Side-chain changes in a nanobody against a RelE/ParE family toxin

The target was a bacterial RelE/ParE family toxin from a type II toxin-antitoxin system.

Target sequence: MQVTIQLLSSAINDLLDARRFYEQQRNGLGAYFFDSIFADIDKLTLYAGCHPKYFGYYRMLAKKFPYAIYYKMNDTSVAVVWRILDMRRSPYKIKQLLP

Starting nanobody (VHH), numbered sequentially along the chain: EVQLVESGGGVVQPGGSLRLSCAASGFTFSKYNMYWYRQAAGIERELIASIFSAGPKYYVKSVKGRFTISRDNSENTMYLQMNSLRAEDTGLYYCAKTDPNDLMITGGPLEGNFYWGQGTLVTVSS

The two are predicted to dock like this:
């Protein structure tokens, strides 16, 4: 049984902001970041609910970028992604972004 | 009132191409993420491509490299260019938006705030 994955607008905006940041670093890097993060998110179809929790959210670490995907399970079949945040932020700052 | 009207479906041979259009009205098109879903017989609607209001695009694995989603905000129209069509691409193709402006990545549509067109039929057969 596959888990349905939903991104909240907060997570979408996090992705778009990060994409813009990386594209400013190098032409094409933002697109590569975007594709890499979506490949990570696709893994939730198999692994949702298996990640450790931080601040009341499951946290899945991105494979290729220093980012974490924070999500909750809406029952056993829907993973709702709330934020996608740079892991280099202080834990205090991250906690403020997770209601 | 939100209206989404798909067009461009038809019968095509395997390996062929089709271009779908979704004419949108009743909302500020440029502010919304837009989606293409498809539904084969006996199967729930599945997301195949998304285009964010800011421009970035997402494709499910089965269509990546073959399909291209695009939008023209001045015409309030979204497009799906489908190349290298296969028999398994047969189905009813829907454009969609949500309110609030959330994003579906995988799975069928969640209940609630989806707006759908009537669909346009794509048949890939000899």
């Amino acid at each position: 049984m596959q888990v349905t994955i939903q991104l909240l607008s907060s997570a979408i905006n996090d992705l778009l902001d990060a994409r813009r940041f990386y594209e400013q670093q190098r032409n094409g890097l933002g697109a590569y970041f975007f594709d890499s993060i979506f490949a990570d998110i696709d893994k939730l179809t198999l692994y949702a609910g298996c990640h450790p929790k931080y601040f009341g959210y499951y946290r899945m670490l991105a494979k290729k970028f220093p980012y974490a995907i924070y999500y909750k399970m809406n029952d056993t079949s829907v993973a709702v992604v709330w934020r996608i945040l740079d892991m280099r932020r202080s834990p205090y700052k991250i906690k403020q972004l997770l209601p | 009132e939100v209206q989404l009207v798909e067009s461009g479906g038809g019968v095509v041979q395997p390996g062929g191409s089709l271009r779908l259009s979704c004419a949108a009205s009743g909302f500020t098109f440029s502010k919304y993420n837009m989606y293409w879903y498809r539904q084969a017989a006996g199967i729930e609607r599945e997301l195949i491509a998304s285009i964010f209001s800011a421009g970035p695009k997402y494709y499910v694995k089965s269509v990546k490299g073959r399909f291209t989603i695009s939008r023209d905000n001045s015409e309030n129209t979204m497009y799906l260019q489908m190349n290298s069509l296969r028999a398994e691409d047969t189905g009813l193709y829907y454009c969609a938006k949500t309110d609030p402006n959330d994003l579906m990545i995988t799975g069928g549509p969640l209940e609630g705030n989806f707006y759908w067109g009537q669909g346009t039929l794509v048949t890939v057969s000899s």

All structures were predicted, and every verdict on binding was computed from them rather than measured.

Trial 1 made three changes to the starting nanobody, the first parent: F52D, D102S and L110F. Phe52, in CDR2, had packed against the target's Ile12, Leu16, Phe34 and Phe38. In CDR3, Asp102 had touched target Leu8 and hydrogen-bonded to Gln6 and the Ser9 backbone, while Leu110 had rested on Gln6. Predicted binding was much weaker, and the variant could not be placed reliably on the target. A charge in a hydrophobic patch was a plausible cause, although the three effects could not be separated.

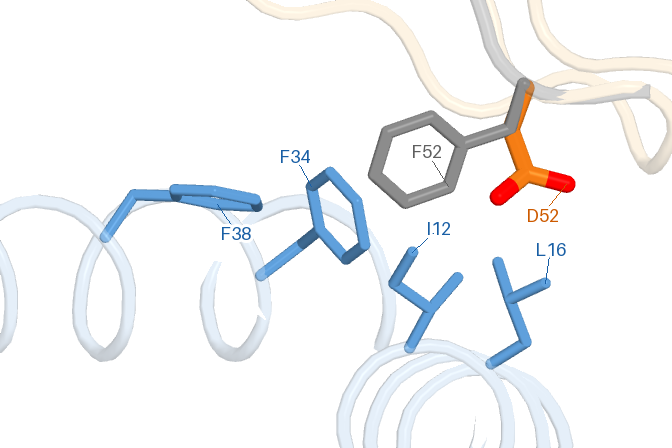
F52D overlaid on the parent's pose, with the old side chain gray, the new one orange, and target Ile12, Leu16, Phe34 and Phe38 blue. The close-ups each come from a single predicted structure, whose polar contacts are dashed; the description keeps to bonds found in a majority of the models.

Trial 2 tested F52L alone, replacing the ring on that hydrophobic patch with a smaller, branched side chain. The variant was predicted to bind more weakly, and its pose was uncertain. Leucine kept the nonpolar character but probably covered less of the patch.

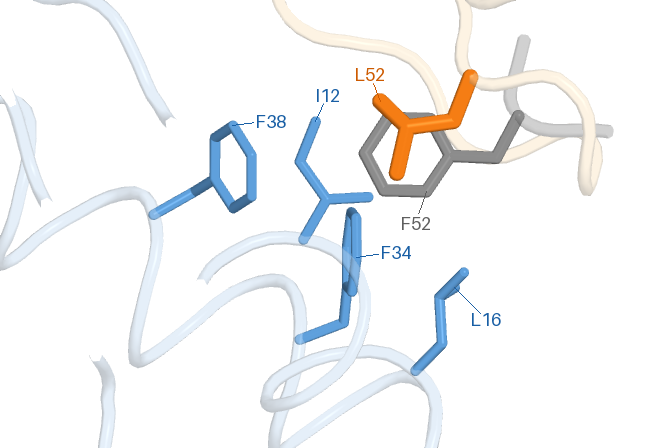
F52L beside target Ile12, Leu16, Phe34 and Phe38.

Trial 3 introduced K57M in CDR2, where the lysine had only grazed target Phe34. Predicted binding stayed about the same, and the parent was retained. Methionine grazed Phe34 too, suggesting that the charge at this peripheral position mattered little.

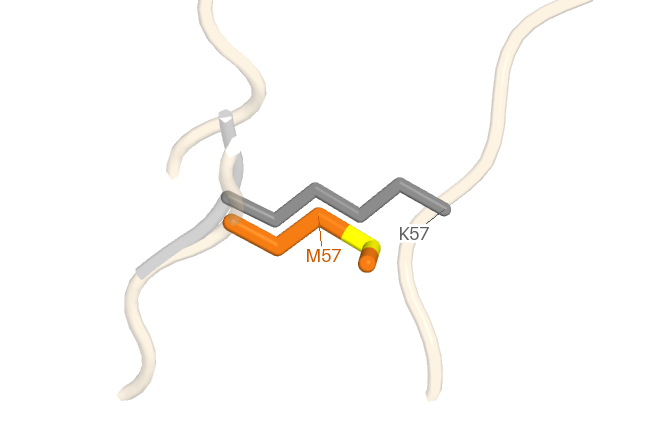
K57M, with no target residue close enough to be drawn.

In trial 4, N33M altered a CDR1 residue that had lightly brushed target Ile12. This made predicted binding much weaker and left no dependable pose. So faint an original contact did not explain the loss.

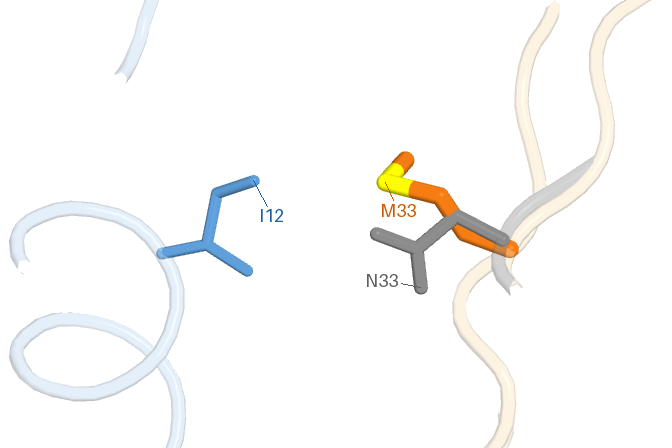
N33M overlaid on the parent's pose, near target Ile12.

Trial 5 made I105Q in CDR3. Ile105 had formed a backbone-to-backbone hydrogen bond with Ile5, on a target strand, and packed against Ile5, Leu7 and Phe38. Much weaker binding was predicted, with no trustworthy placement of the nanobody. A polar amide was probably a poor match for those nonpolar neighbors.

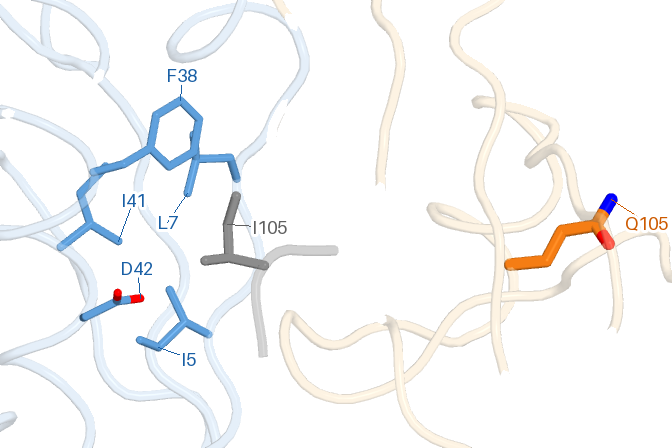
I105Q overlaid on the parent's pose, among target Ile5, Leu7, Phe38, Ile41 and Asp42.

Trial 6 combined N33R, F52Y and Y58R. The nanobody's Asn33 had brushed Ile12, Phe52 had covered the hydrophobic patch, and Tyr58, in CDR2, had lain against target Phe38 while hydrogen-bonding to Asp42. Predicted binding became far weaker, and no clear pose emerged. Two long, charged side chains and an added hydroxyl may have been hard to accommodate on a largely nonpolar surface, but no single change could be blamed.

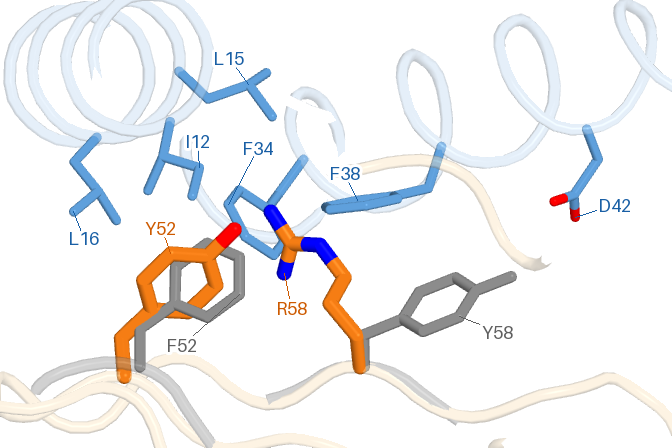
F52Y and Y58R overlaid on the parent's pose, with target Ile12, Leu15, Leu16, Phe34, Phe38 and Asp42.

Trial 7, F52W, enlarged the ring facing target Ile12, Leu16, Phe34 and Phe38. The prediction was for weaker binding, without a reliable pose. Since both leucine and tryptophan fell short of phenylalanine in this parent, shape seemed to matter as well as hydrophobicity.

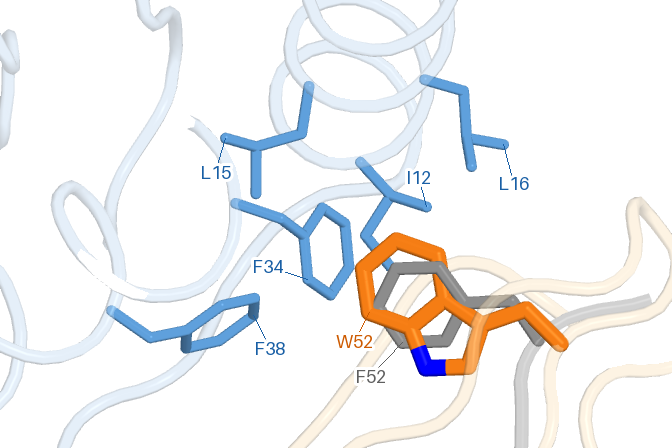
F52W beside target Ile12, Leu15, Leu16, Phe34 and Phe38.

Trial 8 placed G108Y in CDR3, where glycine had just reached target Thr4. Predicted binding was essentially unchanged, so the change was not kept. Tyrosine also only skimmed Thr4. Elsewhere, the nanobody's Asp102 gained packing against target Ser9, and Leu103 and Ile105 against Gln6, showing that extra contacts need not strengthen predicted binding.

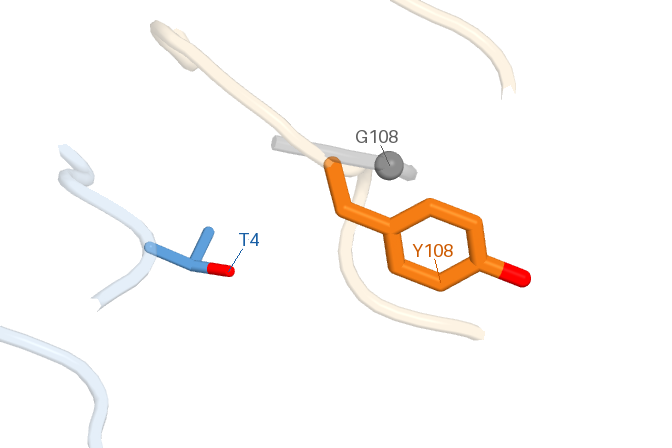
G108Y next to target Thr4.

Trial 9, I105G, removed the side chain that had nestled against target Ile5, Leu7 and Phe38. Binding was predicted to be far weaker, and the pose was unresolved. Glycine and glutamine can both make backbone hydrogen bonds, so the two results pointed to a need for isoleucine's nonpolar bulk, and perhaps its preference for an extended backbone.

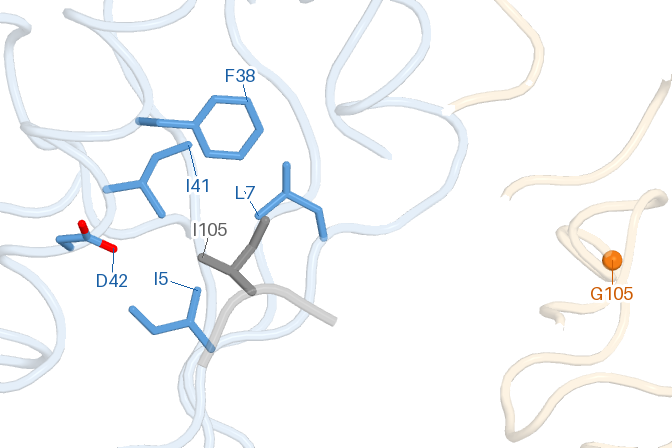
I105G overlaid on the parent's pose, among target Ile5, Leu7, Phe38, Ile41 and Asp42.

In trial 10, A54V enlarged a CDR2 residue in marginal contact with target Leu16. Predicted binding weakened, and the new contacts could not be established. There may have been too little room for a branched side chain.

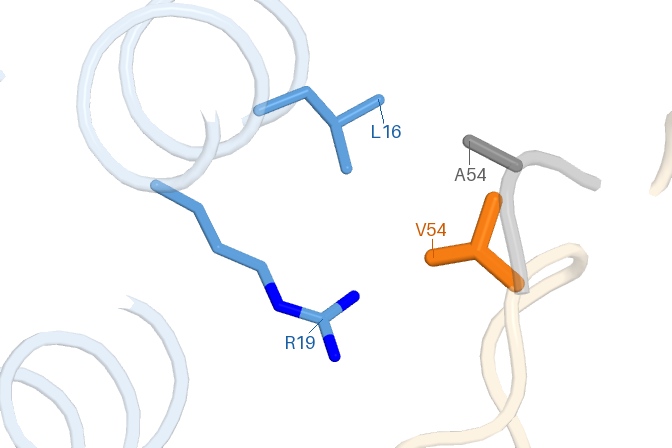
A54V near target Leu16 and Arg19.

Trial 11 made F52P, again replacing the ring on the target's hydrophobic patch. The result was weaker predicted binding and an uncertain pose. Proline probably could not reach as far, and it may also have distorted the CDR2 backbone.

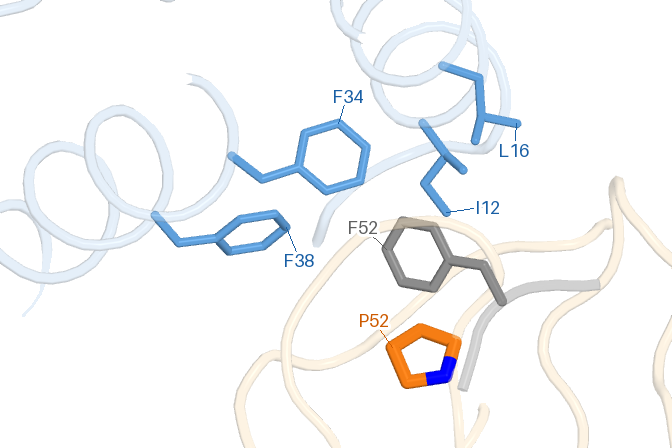
F52P beside target Ile12, Leu16, Phe34 and Phe38.

Trial 12, D102N, neutralized the aspartate that had touched target Leu8 and hydrogen-bonded to Gln6 and the Ser9 backbone. Predicted binding was stronger, and this variant became the parent. Asn102 kept the Leu8 and Ser9 contacts but lacked the bond to Gln6. The contacts alone did not explain the gain, though a neutral amide may have cost less to remove from water than a carboxylate.

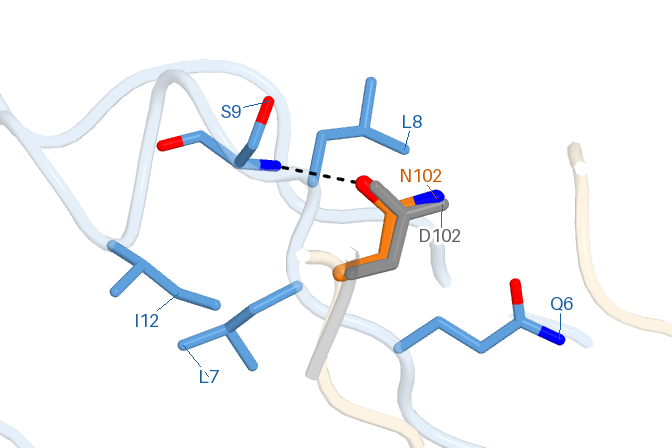
D102N with target Gln6, Leu7, Leu8, Ser9 and Ile12.

Trial 13 made T106G in CDR3. In the starting design, Thr106 had hydrogen-bonded to the target's Ile5 backbone and packed against Thr45, but in the current parent it only skimmed Gln2, Val3, Thr4 and Ile5. Stronger binding was predicted, and the change was carried forward with D102N. Gly106 had no steady target contact, yet the nanobody's Pro109 gained a backbone hydrogen bond to Thr4, and Glu111 packed against Val78. Glycine probably let the rest of the loop settle closer to the target.

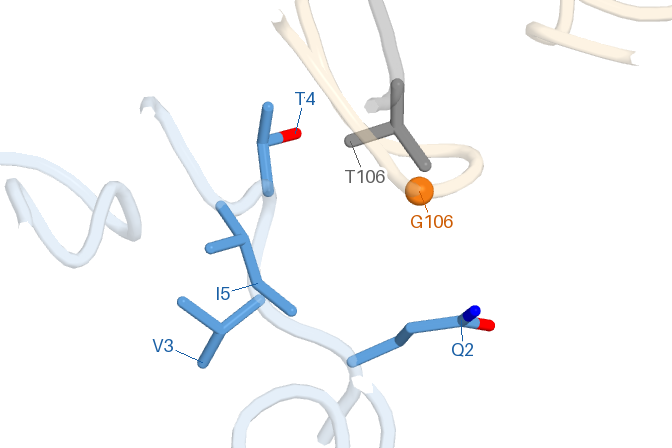
T106G alongside target Gln2, Val3, Thr4 and Ile5.

Trial 14 tested F52V in this new parent, where Phe52 lay against target Ile12, Phe34 and Phe38. Predicted binding was much weaker. Val52 scarcely reached Ile12, the framework's Lys64 lost its salt bridge to target Asp35, and Asn102 lost its Leu8 and Ser9 contacts. New contacts from the nanobody's Ala54 to Leu16, Asn101 to Ser9 and Asn102 to Gln6 did not compensate. Valine was probably too short to fill the patch.

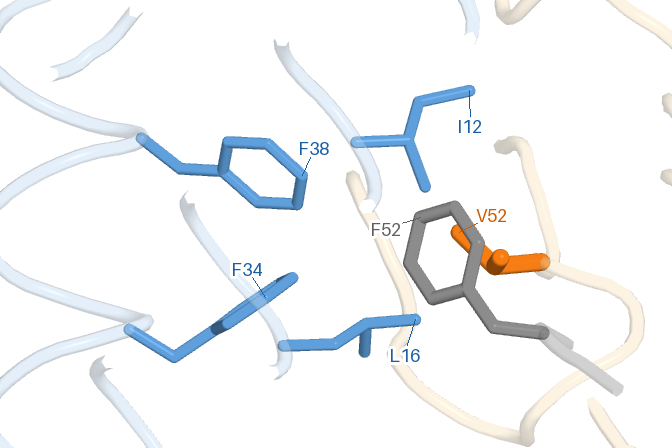
F52V beside target Ile12, Leu16, Phe34 and Phe38.

Trial 15 combined F52L, K57A and N102I. In the parent, Phe52 packed against target Ile12, Phe34 and Phe38, Lys57 grazed Phe34, and Asn102 touched Leu8 and bonded to the Ser9 backbone. Together the changes gave stronger predicted binding, and all three passed into the next parent. Leu52 packed against Leu16 and Phe34, while Ala57 and Ile102 made only glancing contacts. The nanobody's Ala54 gained packing against Leu16, as did Tyr58 against Asp42, and Asn101 formed a backbone-to-backbone hydrogen bond with Ser9. Hydrogen bonds from Gly108 to target Thr4 and from Glu111 to Asn74 disappeared. Because F52L alone had weakened predicted binding in the starting design, leucine's fit probably depended on its surroundings, and no one change could take the credit.

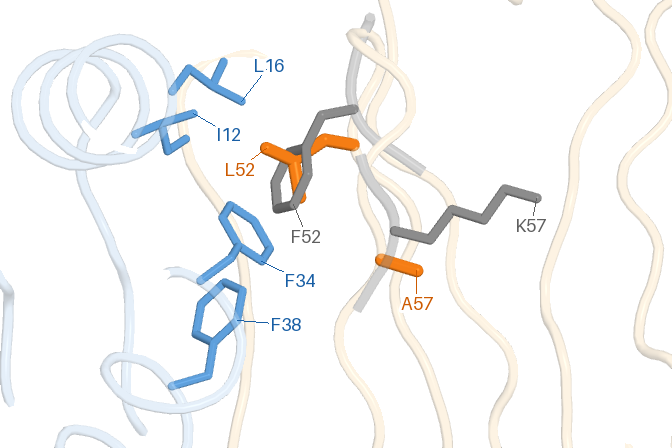
F52L and K57A with target Ile12, Leu16, Phe34 and Phe38.

Trial 16 introduced P109Q in CDR3, where proline had rested against target Gln2 and made a backbone hydrogen bond to Thr4. The variant had weaker predicted binding than its parent. Gln109 merely brushed Thr4, and the nanobody's Glu111 lost its packing against that residue. Proline's rigidity may have held this stretch of loop in place.

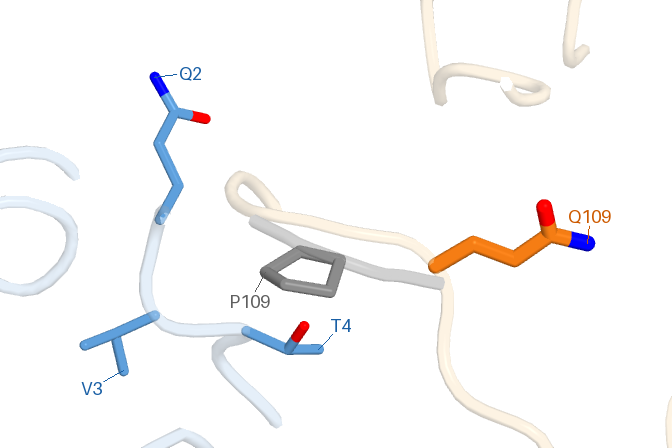
P109Q near target Gln2, Val3 and Thr4.

Trial 17 brought together P56G in CDR2 with L103I and M104L in CDR3. Pro56 had packed against target Leu16, Arg19 and Phe34. Leu103 had paired backbones with Leu7 and touched Leu7, Ile12 and Phe38, while Met104 had lain on Gln6. Predicted binding turned out much weaker. Gly56 only grazed Arg19 and Phe34, Ile103 lost Phe38 but kept its other contacts, and Leu104 still met Gln6. Also gone were the nanobody's Lys64 salt bridge and the packing of Leu52 against Leu16 and Glu111 against Thr4. Thinner coverage of the target's helical surface was a likely cause, although no change was tested alone.

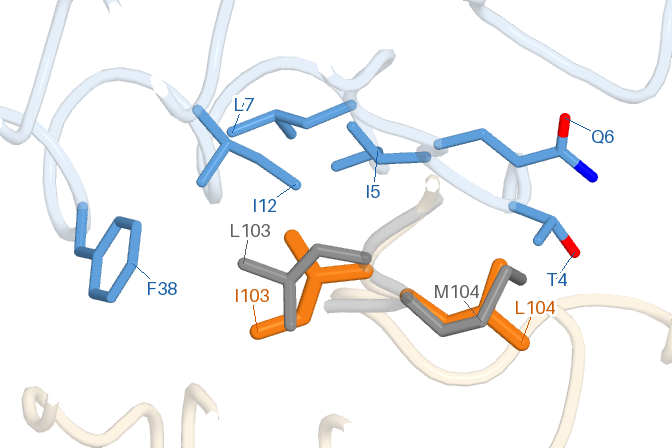
L103I and M104L with target Thr4, Ile5, Gln6, Leu7, Ile12 and Phe38.

Trial 18, G106K, put a long, charged side chain where glycine had faintly touched target Ile5, Asp42 and Thr45. Far weaker binding was predicted, and the parent stood. Lys106 paired backbones with Ile5 and packed against Ile5 and Thr45, but packing was lost between the nanobody's Tyr58 and Asp42, Met104 and Gln6, and Ile105 and Ile41. As with threonine, a side chain here seemed to come at the expense of contacts elsewhere.

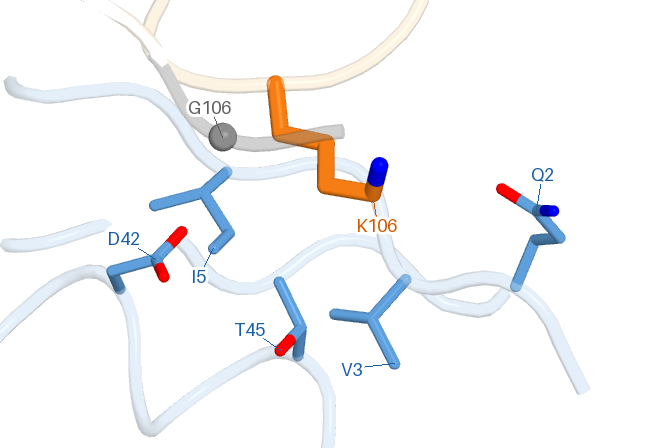
G106K among target Gln2, Val3, Ile5, Asp42 and Thr45.

The best design overall was the variant from trial 15. It differed from the start by F52L, K57A, D102I and T106G, and it had much stronger predicted binding and a confidently modelled interface.

Final sequence: EVQLVESGGGVVQPGGSLRLSCAASGFTFSKYNMYWYRQAAGIERELIASILSAGPAYYVKSVKGRFTISRDNSENTMYLQMNSLRAEDTGLYYCAKTDPNILMIGGGPLEGNFYWGQGTLVTVSS

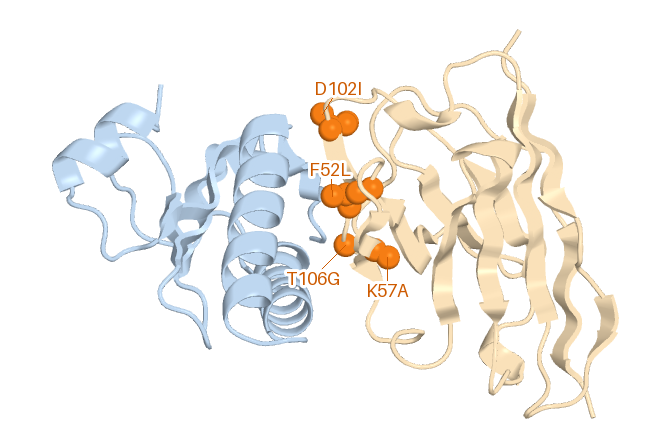
The whole final complex, with the target pale blue, the nanobody pale orange and the side chains that differ from the start as orange spheres.

The predictions favored a binder that paired with the target's N-terminal strand and covered the neighboring hydrophobic helical surface. In CDR3, Asn101, Leu103 and Ile105 made backbone hydrogen bonds to target Ser9, Leu7 and Ile5, with nonpolar side chains at 103 and 105 reaching Phe38. Glycine was preferred at 106 and proline at 109, and an uncharged residue at 102 featured in every improved design.

In CDR2, the favored arrangement had a hydrophobic residue of suitable size at 52, either phenylalanine or, with the accompanying changes, leucine. A small Ala54 and the ring of Pro56 met target Leu16, Tyr58 spanned Phe38 and Asp42, and the framework's Lys64 paired with Asp35. Positions 57 and 108 tolerated the replacements tried. The predictions argued against glutamine or glycine at 105, lysine at 106, glutamine at 109, short or oversized residues at 52, and added bulk at 33 or 54, even though those two positions had initially made little contact with the target.